Q: The target is a TonB family C-terminal domain-containing protein from Flavobacteriales.

Target sequence: MKNSILTIFIVCISGISFAQNKIEKCNTVAQEKQKSCKDHLIADLISDYAEYPEHALNNSHEGTVYVRFTTNANSDLQNVRILGKSDAELADAAKSAIEKFSHSDAKSLLAQNEVYRIPVRFEAQ

Starting minibinder: MEEVLRELRQAIERYKAEARRAGRKPSAIEMWKIYKAIARKRELDYAERREAFEEMLRLIKQQ

A: All structures and outcomes here come from computational prediction, with no binding measurements behind them.

Q: What does Y46E do in the binder's third helix?

A: Predicted affinity increases, and this variant becomes the incumbent. Y46 rests against target Q125, whereas E46 has no steady partner on the target. The contacts don't explain the gain.

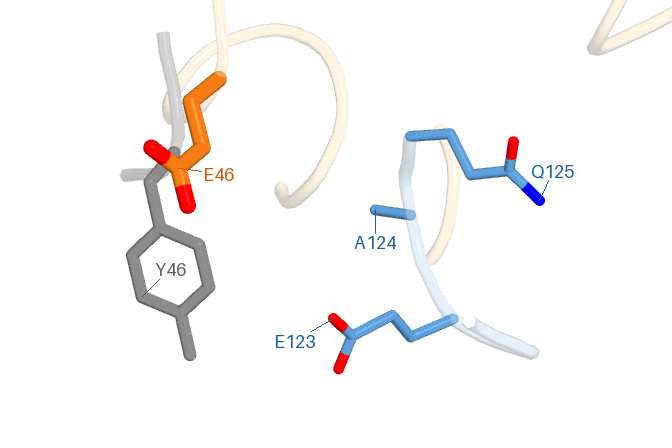
Y46E near target E123, A124 and Q125, with the old side chain gray, the new one orange and target residues blue. Here and below, any dashes link polar atoms that lie close in one sampled model; the text follows the consensus of the predictions, so the two can differ.

Q: With E46 kept, what about Y35M in helix 2 and F53A in helix 3?

A: The pair is predicted to be very harmful and is dropped. Binder Y35 only grazes target A124 and Q125, but F53 lies against target Y52, E62, E123 and A124. The variant has no reliable pose, plausibly because alanine cannot fill the ring's space.

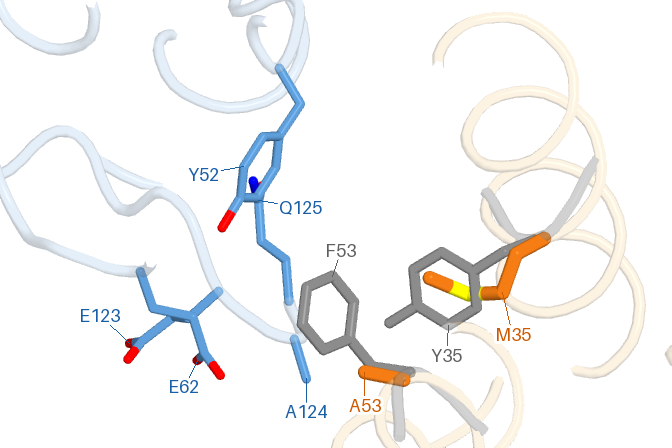
F53A and Y35M overlaid on the earlier pose, with target Y52, E62, A124 and Q125.

Q: And I29S with W32L, both in helix 2?

A: Together they are predicted to boost binding, giving a new incumbent. Binder I29 leans on target E51 and E54, while S29 hydrogen-bonds to E54 through both backbone and side chain. L32 keeps tryptophan's contacts with target Y52 and L57 but loses E51. Elsewhere, binder R50 leaves target A124, and binder K61 loses its hydrogen bond to target S60. The new bonds may outweigh these losses, though neither edit is isolated.

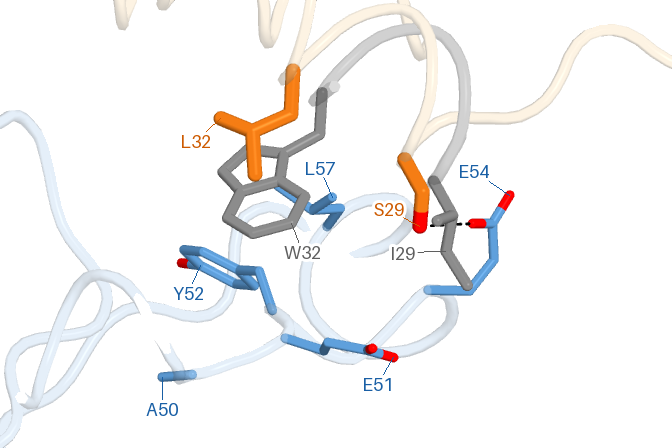
I29S and W32L beside target E51, Y52, E54 and L57.

Q: How do R49N, R50S and F53I fare in helix 3?

A: Predicted affinity decreases sharply, so the incumbent stays. The edits replace binder R49, which touches target Q125, R50, which forms a salt bridge with target E62, and the F53 ring. No convincing pose remains, perhaps because charge pairing and aromatic packing go together.

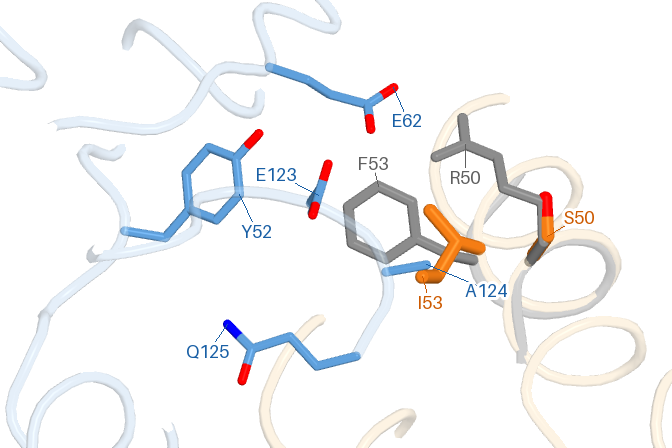
F53I and R50S overlaid on the earlier pose, with target Y52, E62 and A124.

Q: What about S27D, in the loop before helix 2, with F53A and M56Q in helix 3?

A: This variant is predicted to be strongly deleterious and cannot be placed with confidence. Binder S27 and M56 only brush target E54 and L57, respectively. Losing F53 is again a suspect, although D27 could also repel target E54.

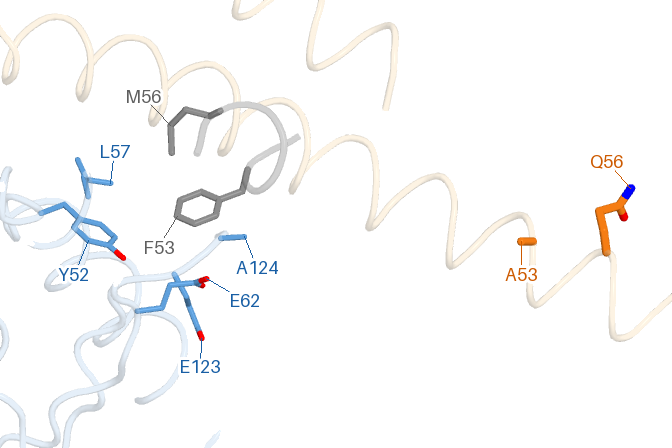
F53A and M56Q overlaid on the earlier pose, with target Y52, L57 and E62.

Q: What happens with S29G and Y35E?

A: They are predicted to diminish binding greatly. G29 retains only the backbone hydrogen bond to target E54, and E35 loses tyrosine's faint contact with target A124 and Q125. Glycine may loosen helix 2, and glutamate may suit this acidic site poorly.

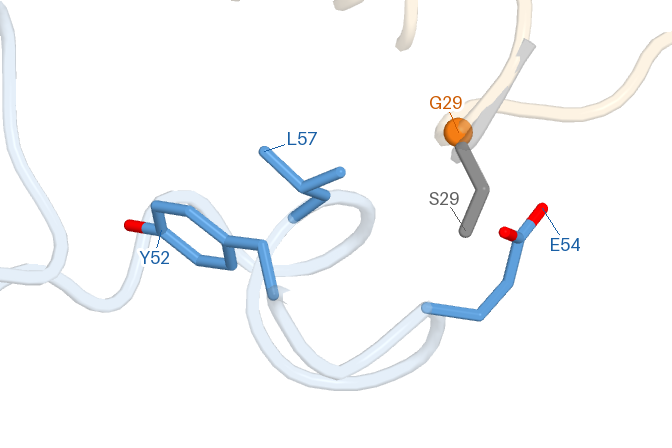
S29G beside target Y52, E54 and L57.

Q: And S29V with the loop edit R24E?

A: The combination is predicted to be about neutral, and the incumbent keeps R24 and S29. Binder position 24 makes no steady target contact either way. V29 preserves the backbone bond to target E54 and trades serine's side-chain bond for packing on that residue, which suggests the hydroxyl is replaceable.

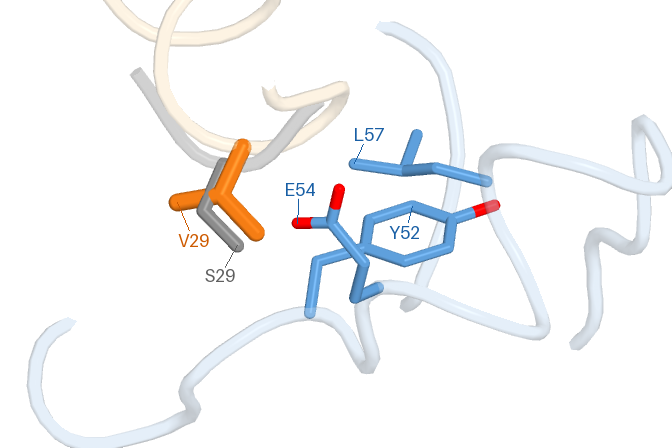
S29V beside target Y52, E54 and L57.

Q: What do L32P and Y35T do alongside I60S in helix 3?

A: Predicted affinity decreases steeply, with no dependable pose. In the incumbent, L32 contacts target Y52 and L57, I60 also meets that leucine, and Y35 is peripheral. Proline probably distorts helix 2, while serine removes hydrophobic surface.

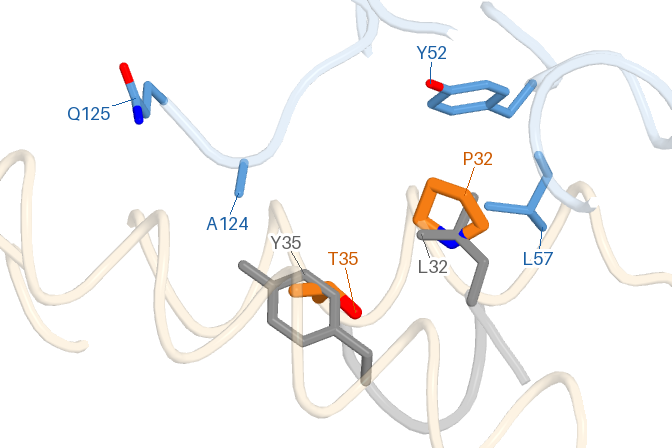
L32P and Y35T with target Y52, L57, A124 and Q125.

Q: How about S27H with S29Y?

A: These are predicted to be very harmful. H27 skims target E54 as serine does. Y29 keeps the backbone bond to E54, loses the side-chain bond and reaches target E51. The bulkier residues may fit awkwardly, but the contacts don't account for so large a drop.

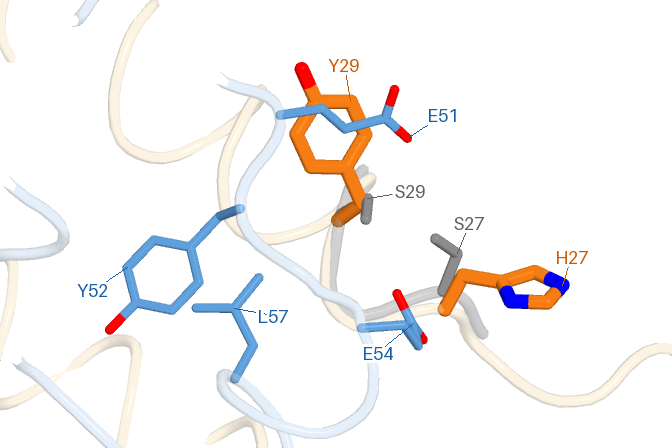
S29Y and S27H beside target E51, Y52, E54 and L57.

Q: What comes of L5Y in helix 1, combined with S29V and L32W?

A: The trio is predicted to be beneficial and becomes the incumbent. V29 nestles against target E51 and E54, keeping the backbone bond. W32 adds target E51 to leucine's contacts with Y52 and L57, and binder K33 gains a salt bridge to E51. Position 5 has no steady target contact before or after. Fuller engagement of E51 may explain the gain, but no single edit can take the credit.

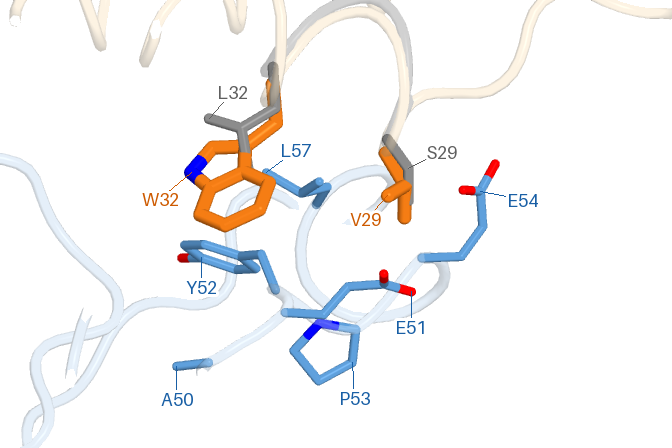
S29V and L32W with target E51, Y52, E54 and L57.

Q: From there, what about W32R with L57E in the binder's helix 3?

A: They are predicted to diminish binding severely, leaving the pose uncertain. Arginine replaces the broad ring covering target E51, Y52 and L57. Binder L57 lightly touches target L57, S60 and E62, so a glutamate there might be repelled by E62.

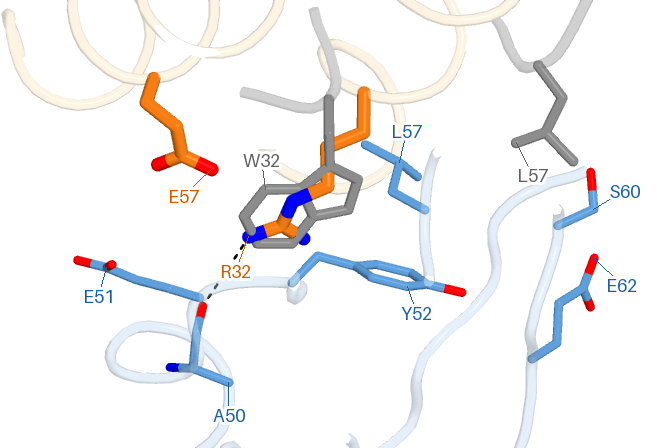
Binder W32R and L57E with target E51, Y52, L57, S60 and E62.

Q: And W32D alone?

A: This edit is predicted to be strongly deleterious. D32 still touches target Y52 and L57 but loses E51. A small, charged side chain probably covers the two hydrophobic residues poorly and sits unfavorably near the glutamate.

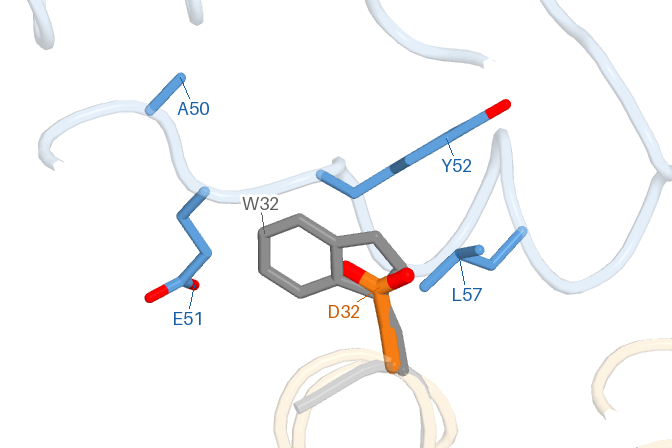
W32D beside target A50, E51, Y52 and L57.

Q: What about W32L with K36Q, a turn further along helix 2?

A: Predicted affinity decreases greatly, and no trustworthy pose emerges. The edits remove the W32 ring and a lysine that just reaches target S47. Leucine works at 32 in an earlier incumbent, so the cause may be its changed surroundings or the lost positive charge.

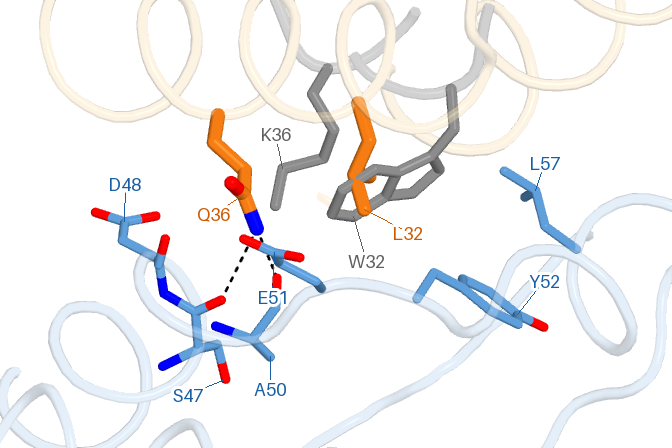
W32L and K36Q with target S47, E51, Y52 and L57.

Q: How do K33L and R50Y do?

A: The pair is predicted to be highly harmful, with no settled pose. Binder K33 pairs with target E51 and binder R50 with target E62. Neither replacement can form a salt bridge, which suggests that at least one of those pairings matters.

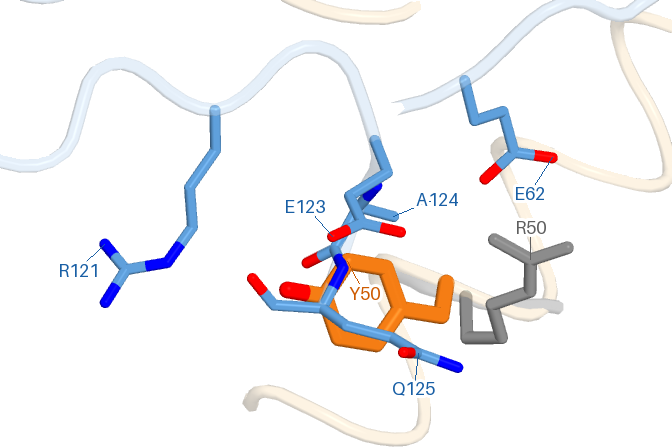
R50Y overlaid on the earlier pose, with target E62, E123 and A124.

Q: And Y35F with L57S on the binder?

A: Predicted affinity decreases by a wide margin, and the variant has no clear placement. Binder Y35 scarcely meets target A124, and binder L57 only skirts target L57, S60 and E62. Such light contacts don't explain the loss, though either residue might support the binder's own fold.

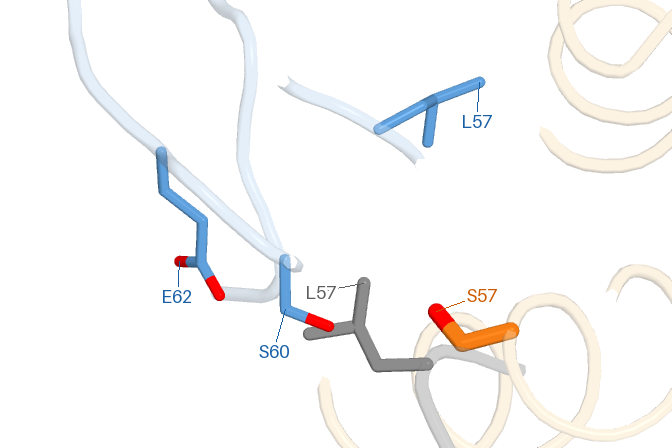
Binder L57S beside target L57, S60 and E62.

Q: What is the effect of A28R and V29A in helix 2, plus F53W?

A: They are predicted to diminish binding sharply, with no reliable pose. Binder A28 and V29 both make backbone hydrogen bonds to target E54, A28 sits against target L57, and F53 fits against target Y52, E62 and A124. Arginine or tryptophan may crowd these spots, while alanine offers less packing than valine.

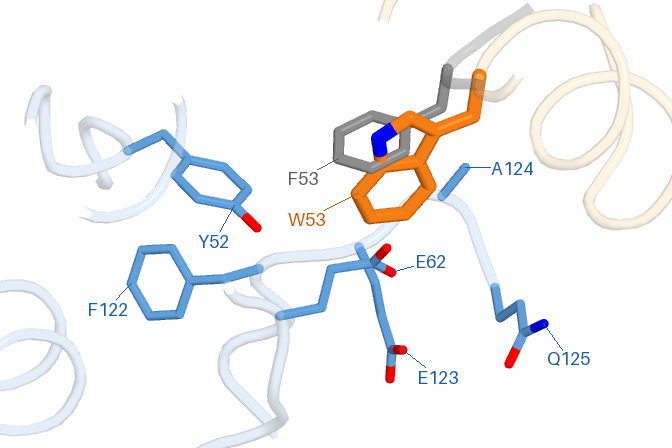
F53W overlaid on the earlier pose, with target Y52, E62 and A124.

Q: What about W32Y, K33H and Y35L?

A: This set is predicted to be severely deleterious, and its pose is unresolved. Tyrosine offers target E51, Y52 and L57 a smaller ring, and mostly uncharged histidine is a poor partner for E51. Either could contribute, as could replacing Y35 at the edge of the site.

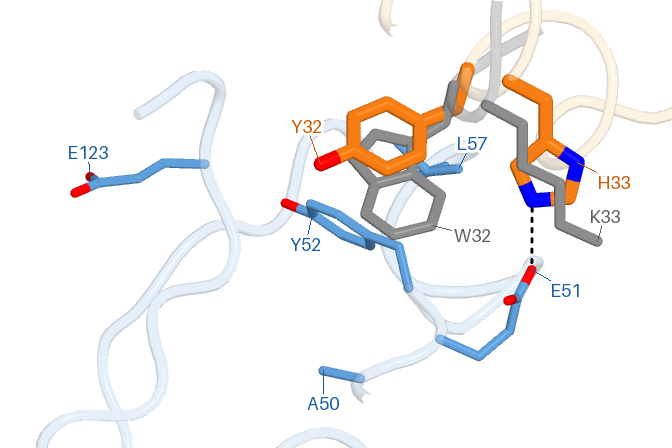
W32Y and K33H with target E51, Y52 and L57.

Q: Which design is best overall?

A: It is the incumbent carrying L5Y, I29V and Y46E relative to the start, with W32 restored. Its predicted affinity is far higher than the starting design's, and its interface is modelled with confidence.

Final sequence: MEEVYRELRQAIERYKAEARRAGRKPSAVEMWKIYKAIARKRELDEAERREAFEEMLRLIKQQ

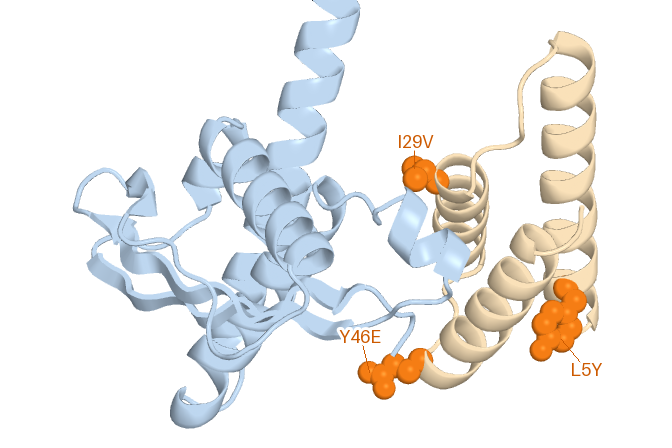
The final complex, with the target pale blue, the binder pale orange and the side chains changed by L5Y, I29V and Y46E as orange spheres.

Q: So what does this target want from a binder?

A: The predictions favor hydrophobic packing flanked by partners for the target's glutamates. Binder W32 covers target E51, Y52 and L57, while binder F53 meets target Y52, E62 and A124. Positive side chains at binder 33 and 50 pair with target E51 and E62, respectively. Around the start of helix 2, binder S27 and the backbone at A28 and V29 hydrogen-bond to target E54.

On the binder, position 29 suits a compact residue such as valine or serine, and 32 suits tryptophan or, in some settings, leucine. Aspartate at 32 is the clearest thing to avoid. The predictions also disfavor glycine or tyrosine at 29, removing the salt bridges, and replacing binder F53, Y35 or L57, although that evidence comes only from combined edits.